Mutating a minibinder against a Falsirhodobacter DUF1285 protein

The target was a DUF1285 domain-containing protein from Falsirhodobacter.

Target sequence: MPKTDDAQNAVRGLIRTSGPAPVHLWDPPFCGMIDMRIDREGVWHHEGRPITRPALVQLFSNILKREGEGYVLVTPVEKVGITVEDVPFVVIDAHVAGAGIDLITQVGDRVPLTGLRMAGDVPYAPIRGGMEGRIDRKTFYRLVDLAVEEDGRIGLRTDRFIPIGPAAA

Starting binder: MESKEDKFLKEFQEALKEGNPKKMVKAFKKYFSPEELEEIFKGKGSPTDILERLEKGDPGVLSEILSALIDFLNQ

All structures and outcomes here were computer predictions, not laboratory measurements.

The first step made the binder mutations Glu11Leu, Gln13Phe and Lys17Leu. Glu11 had no stable contact, Gln13 hydrogen-bonded to target Asn62, and Lys17 to the backbone of target Gly19. Predicted binding was weaker, so the starting design remained the incumbent. Phe13 reached target Phe60 and Leu17 target Trp26, but both hydrogen bonds vanished and neighboring residues lost packing, which may have outweighed the gains.

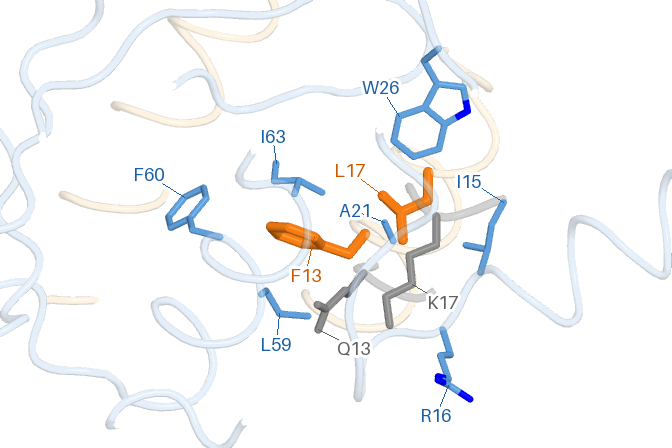
Lys17Leu and Gln13Phe near target Ala21, Trp26, Leu59 and Phe60, with old side chains gray, new ones orange and target residues blue. The close-ups each come from a single predicted structure, whose polar contacts are dashed; the text counts only contacts that most of the models share.

Next came Asp6Glu, Lys7His and Leu16Phe. Asp6 formed a salt bridge with target Arg53, Lys7 was free, and Leu16 lay against target Ile63 and Thr75. The modelled interaction got weaker. Phe16 added target Leu59, but the longer Glu6 only grazed Arg53, and the lost bridge possibly mattered.

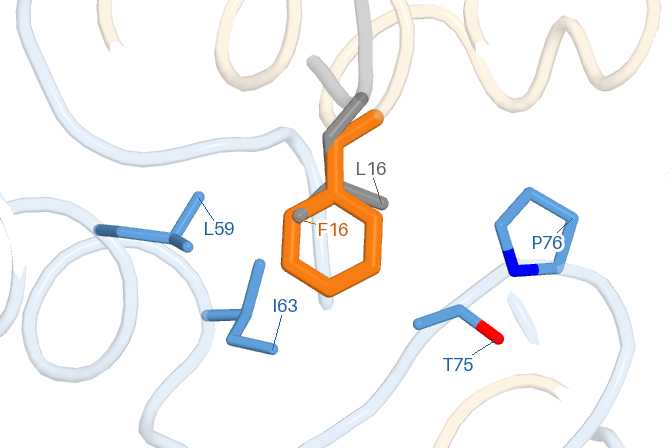
Leu16Phe beside target Leu59, Ile63 and Thr75.

Lys17Val, Ile70Val and Asp71Glu altered the lysine bonded to target Gly19, an isoleucine against target His46, Ile51 and Phe60, and an aspartate near the like-charged target Glu47. Predicted binding hardly changed, and the incumbent stayed. Val70 kept all three partners and Glu71 the same repulsion. Val17 lost the hydrogen bond, which thus seemed dispensable.

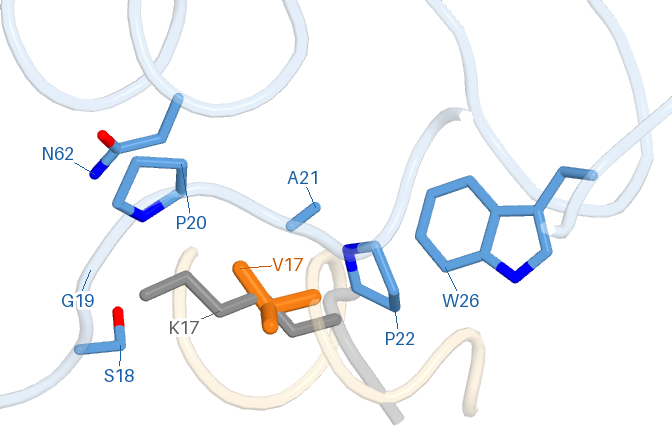
Lys17Val beside target Gly19 and Ala21.

Lys10Ala, Leu16Gln and Lys17Leu followed. Lys10 skimmed target Arg16, Leu16 touched target Ile63 and Thr75, and Lys17 rested on target Ala21. The variant was predicted to bind more weakly. Gln16 traded Thr75 for target Leu59, and binder Gln13 lost its hydrogen bond. A polar amide may have suited this greasy patch poorly.

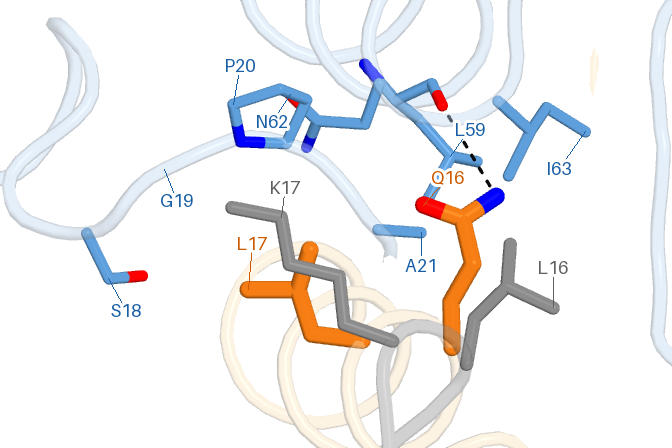
Lys17Leu and Leu16Gln near target Pro20, Ala21, Leu59 and Ile63.

Asp6Val, Leu9Ile and Gly60Ile replaced the partner of target Arg53, a leucine on target Ala55 and Leu56, and a loop glycine whose backbone bonded to target Glu78. Weaker binding was predicted. Ile9 and Ile60 preserved those contacts, while Val6 swapped the salt bridge for packing on target Ile15, perhaps a poor exchange.

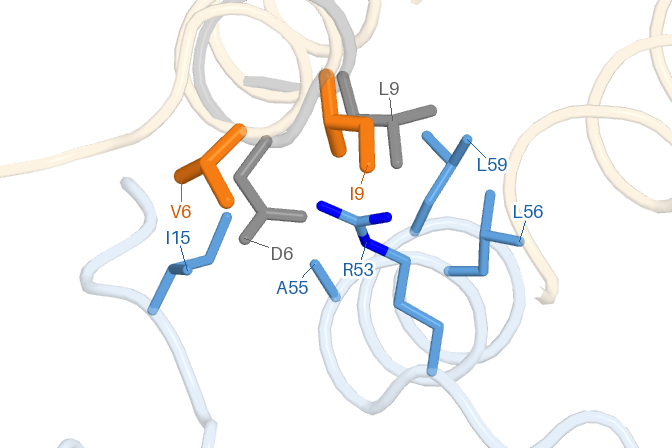
Leu9Ile and Asp6Val near target Ile15, Arg53, Ala55 and Leu56.

The next step combined Gln13Leu, Glu14Gln and Ser63Asn. Gln13 hydrogen-bonded to target Asn62, Glu14 had no lasting partner, and Ser63 held target Glu78 through both side chain and backbone. The modelled interaction stayed about level, leaving the incumbent in place. Leu13 lay against target Leu59 and Asn62, and Asn63 kept the backbone bond, so neither side-chain hydrogen bond looked essential.

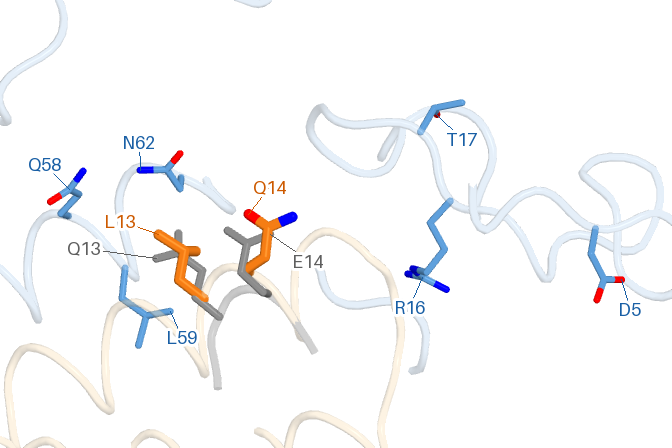
Gln13Leu and Glu14Gln near target Arg16, Leu59 and Asn62.

Glu14Tyr, Leu16Met and Leu73Asp changed the free glutamate, the leucine on target Ile63 and Thr75, and a leucine that touched target Arg53 and bonded to it through the backbone. Predicted binding was much weaker. Met16 kept its partners and Asp73 gained a salt bridge to Arg53. However, the backbone bond disappeared and binder Asn74 lost target Pro50 and Ile51, suggesting that the end of the helix had shifted.

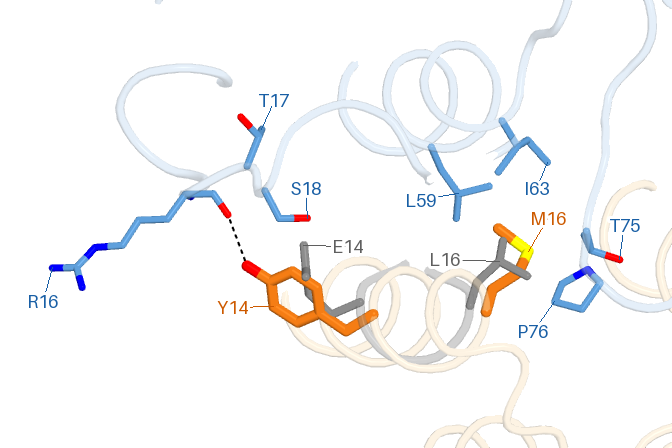
Leu16Met and Glu14Tyr near target Ser18, Leu59, Ile63 and Thr75.

Leu9His, Gln13His and Leu62Ile were tried together. Leu9 sat on target Ala55 and Leu56, Gln13 on target Leu59 and Asn62, and Leu62 on target Thr75. The modelled interaction got far weaker. Those contacts survived and Ile62 added target Val77 and Glu78, so the contacts did not explain the drop. Polar histidines on a largely hydrophobic surface were one possible cause.

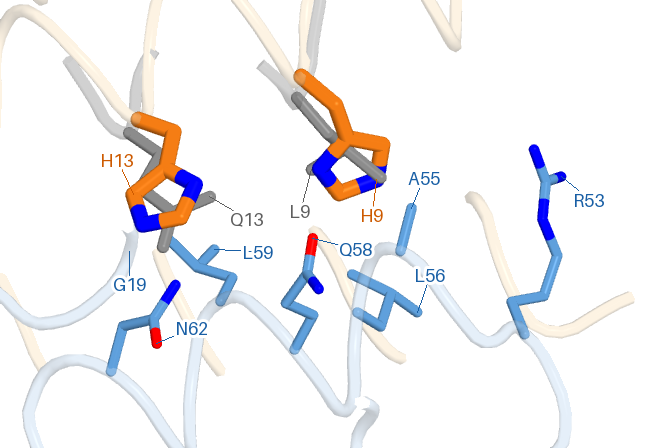
Gln13His and Leu9His near target Ala55, Leu56, Leu59 and Asn62.

With Glu14Asn, Leu69Phe and Leu73Ile, the residues replaced had, respectively, no stable partner, a light touch on target Leu56, and a hold on target Arg53. This design was predicted to bind more weakly. Phe69 made no stable contact. Ile73 reached Leu56 but lost the backbone bond, and binder Asn74 let go of target Ile51 and Thr52, again suggesting a disturbed helix end.

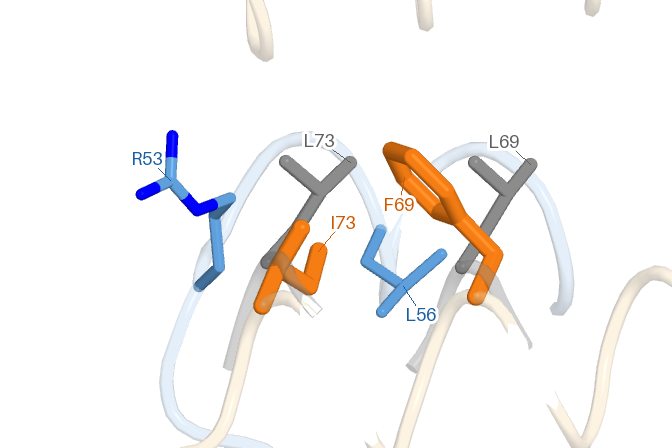
Leu73Ile and Leu69Phe beside target Arg53 and Leu56.

Glu11Leu, Leu66Asn and Leu69Met involved a free glutamate, a leucine against target Phe60 and another that brushed target Leu56. Predicted binding was essentially unchanged, and the mutations were not kept. Asn66 still met Phe60 and Met69 stayed peripheral, so these positions appeared tolerant.

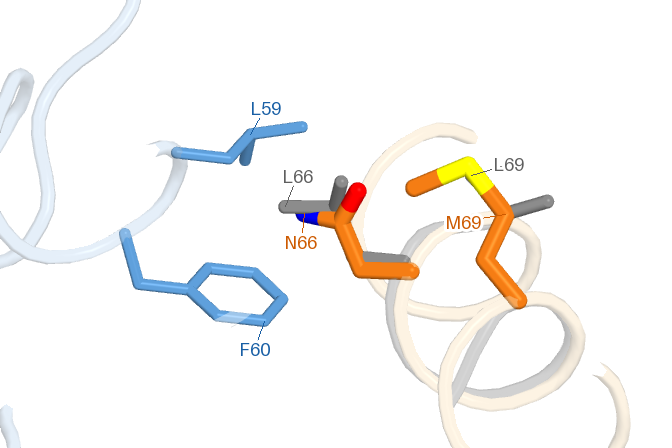
Leu66Asn and Leu69Met beside target Leu59 and Phe60.

Then came Leu16Thr, Leu69Ile and Ile70Gln. Leu16 touched target Ile63 and Thr75, Leu69 skimmed target Leu56, and Ile70 nestled among target His46, Ile51 and Phe60. Much weaker binding was predicted. Thr16 made only glancing contacts. Gln70 hydrogen-bonded to His46 but left Phe60, and binder Asn74 lost its bond to target Arg53. Polar groups probably replaced the hydrophobic packing poorly.

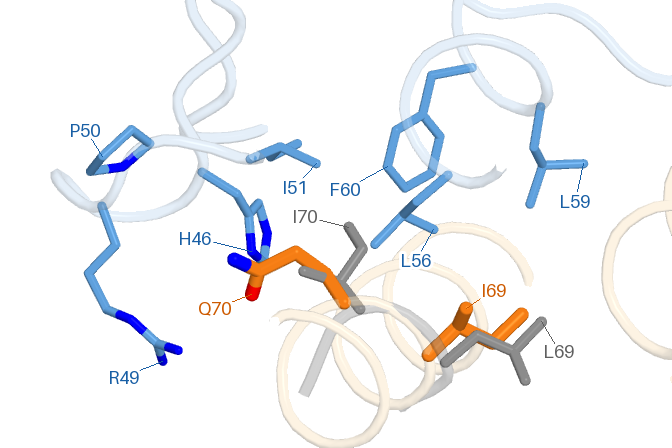
Ile70Gln and Leu69Ile near target His46, Ile51, Leu56 and Phe60.

Leu62Phe, Ser63Lys and Ser67Asn fell on one helix, where Leu62 touched target Thr75, Ser63 bonded to target Glu78, and Ser67 grazed target His46 and Glu47. The modelled interaction got stronger, and this design became the incumbent. Phe62 spread across target Ile63, Thr75 and Glu78. Lys63 lay along target Ile34 and Val80 and bonded to the backbone of target Cys31, while Asn67 met Ile34 and bonded to His46. The larger side chains probably covered unused surface, though none was tested alone.

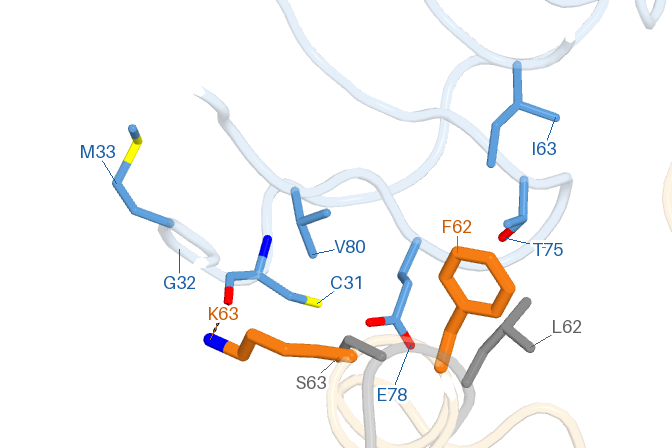
Ser63Lys and Leu62Phe near target Cys31, Ile63, Thr75, Glu78 and Val80.

On this incumbent, Leu9Met, Phe62Tyr and Asn67Asp altered the residues touching target Ala55 and Leu56, target Ile63 and Thr75, and target Ile34 and His46, respectively. Predicted binding was weaker. Met9 added target Leu59, but Tyr62 lost Ile63 and the backbone bond to target Glu78. Asp67 brought a negative charge close to target Glu47, a likely source of repulsion.

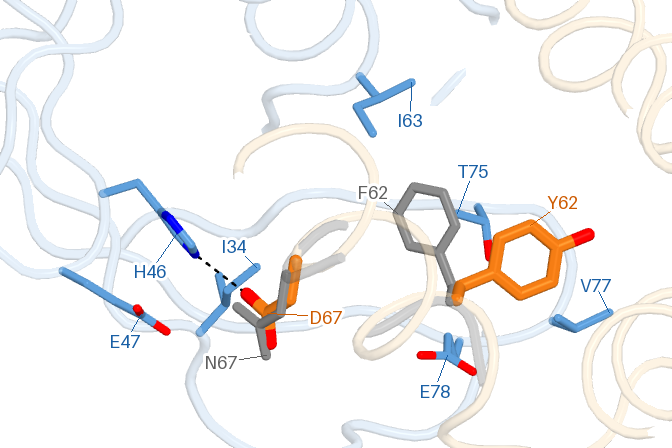
Phe62Tyr and Asn67Asp near target His46, Glu47, Ile63 and Glu78.

Val61Arg, Leu73Gln and Gln75Glu came next. The backbones of Val61 and Leu73 bonded to target Glu78 and Arg53, respectively, Leu73 also touched target Leu56, and Gln75 was free. The variant was predicted to bind far more weakly. Gln73 still reached Arg53, but both backbone bonds were gone, as was a bond from binder Asn74 to target Thr52. Both ends of the helix may have loosened.

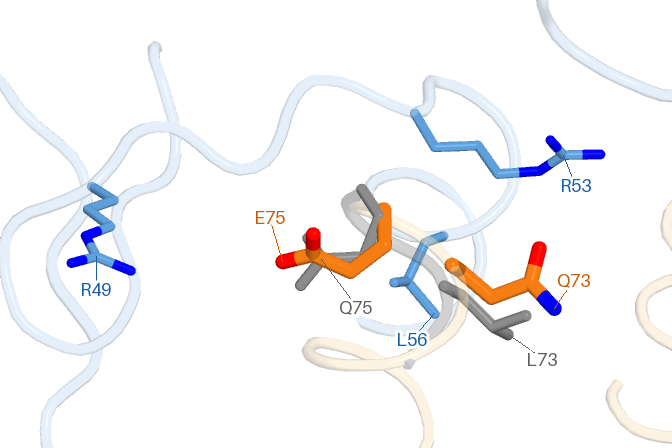
Leu73Gln and Gln75Glu near target Arg49, Arg53 and Leu56.

Glu14Ile, Leu16Val and Lys17Ala replaced residues that brushed target Ser18, lay on target Ile63 and Thr75, and bonded to target Gly19, respectively. The modelled interaction was much the same, so the incumbent stood. Val16 made only light contacts and Ala17 kept just target Ala21. Close packing at position 16 therefore seemed optional, at least with a nonpolar residue.

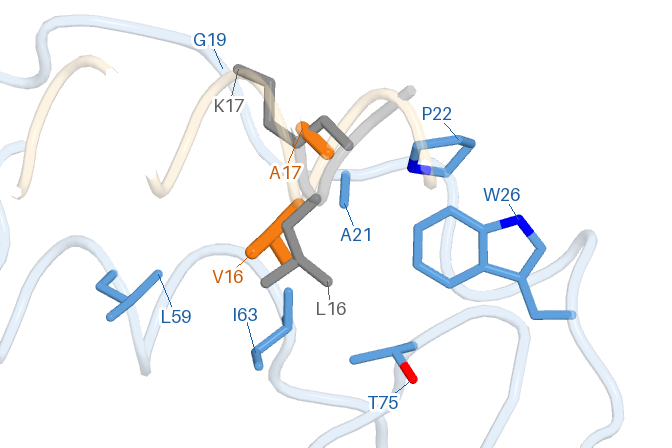
Lys17Ala and Leu16Val near target Gly19, Ala21, Ile63 and Thr75.

Another step joined Glu2Met, Lys10Leu and Ile70Val. Glu2 and Lys10 had no stable contacts in the incumbent, and Ile70 touched target His46 and Phe60. Predicted binding was stronger, making this the new incumbent. Met2 and Leu10 both settled on target Ile15, Leu10 also reached target Thr17, and Val70 added target Ile51. Binder Glu14 and Lys17 gained hydrogen bonds to target Ser18. Since Ile70Val had appeared in a neutral step, the new hold on the target's Ile15 loop was the likelier cause.

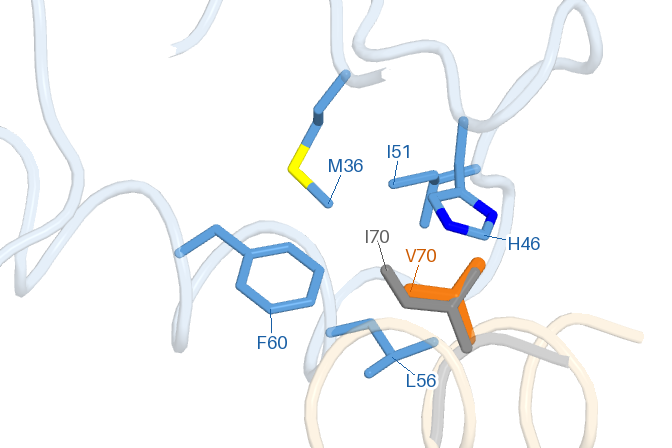
Ile70Val among target His46, Ile51 and Phe60.

Glu5Pro, Asp58Glu and Ile65Val changed a glutamate grazing target Arg53, an aspartate grazing target Glu78 and an isoleucine with no stable target contact. Predicted binding held about steady, and the incumbent was retained. Pro5 leaned on Arg53 while the other two remained peripheral, which apparently added little.

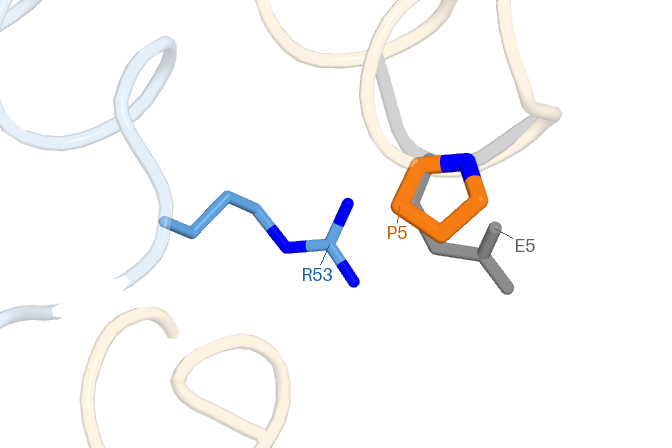
Glu5Pro beside target Arg53.

The best design carried Glu2Met, Lys10Leu, Leu62Phe, Ser63Lys, Ser67Asn and Ile70Val. It was predicted to bind far more tightly than the start, with a confidently modelled interface.

Final binder: MMSKEDKFLLEFQEALKEGNPKKMVKAFKKYFSPEELEEIFKGKGSPTDILERLEKGDPGVFKEILNALVDFLNQ

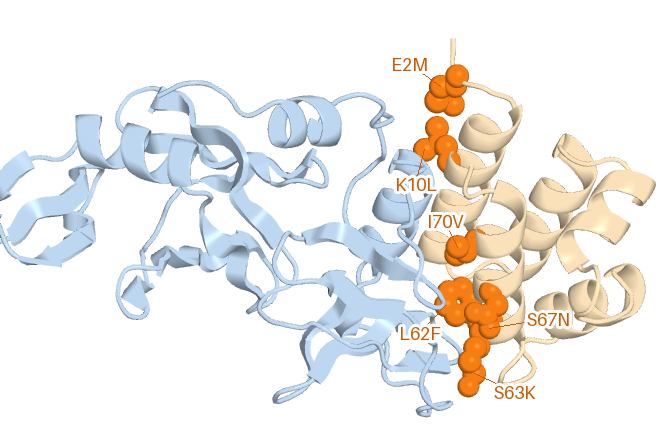
The final complex, with the target pale blue, the binder pale orange and side chains that differ from the start as orange spheres.

The predictions favored a binder with two helices laid over the target's hydrophobic surface. On the first, they favored nonpolar residues at positions 2 and 10 for target Ile15, Asp6 for target Arg53, Leu9 for target Ala55 and Leu56, and leucine or valine at 16 near target Ile63. On the other, they favored Phe62, Lys63 and neutral Asn67 across target Ile63, Val80, Ile34 and His46, and valine or isoleucine at 70 against target Phe60. Backbone bonds to target Glu78 held one end of that helix, while Leu73 and Asn74 held the other against target Pro50 to Arg53.

Although mutations were only tested in groups, the predictions argued against replacing Asp6, Leu9 or Leu73, disturbing the contacts of Asn74, putting polar residues at 16 or 70, and adding negative charge near target Glu47. New salt bridges or hydrogen bonds alone did not ensure stronger predicted binding.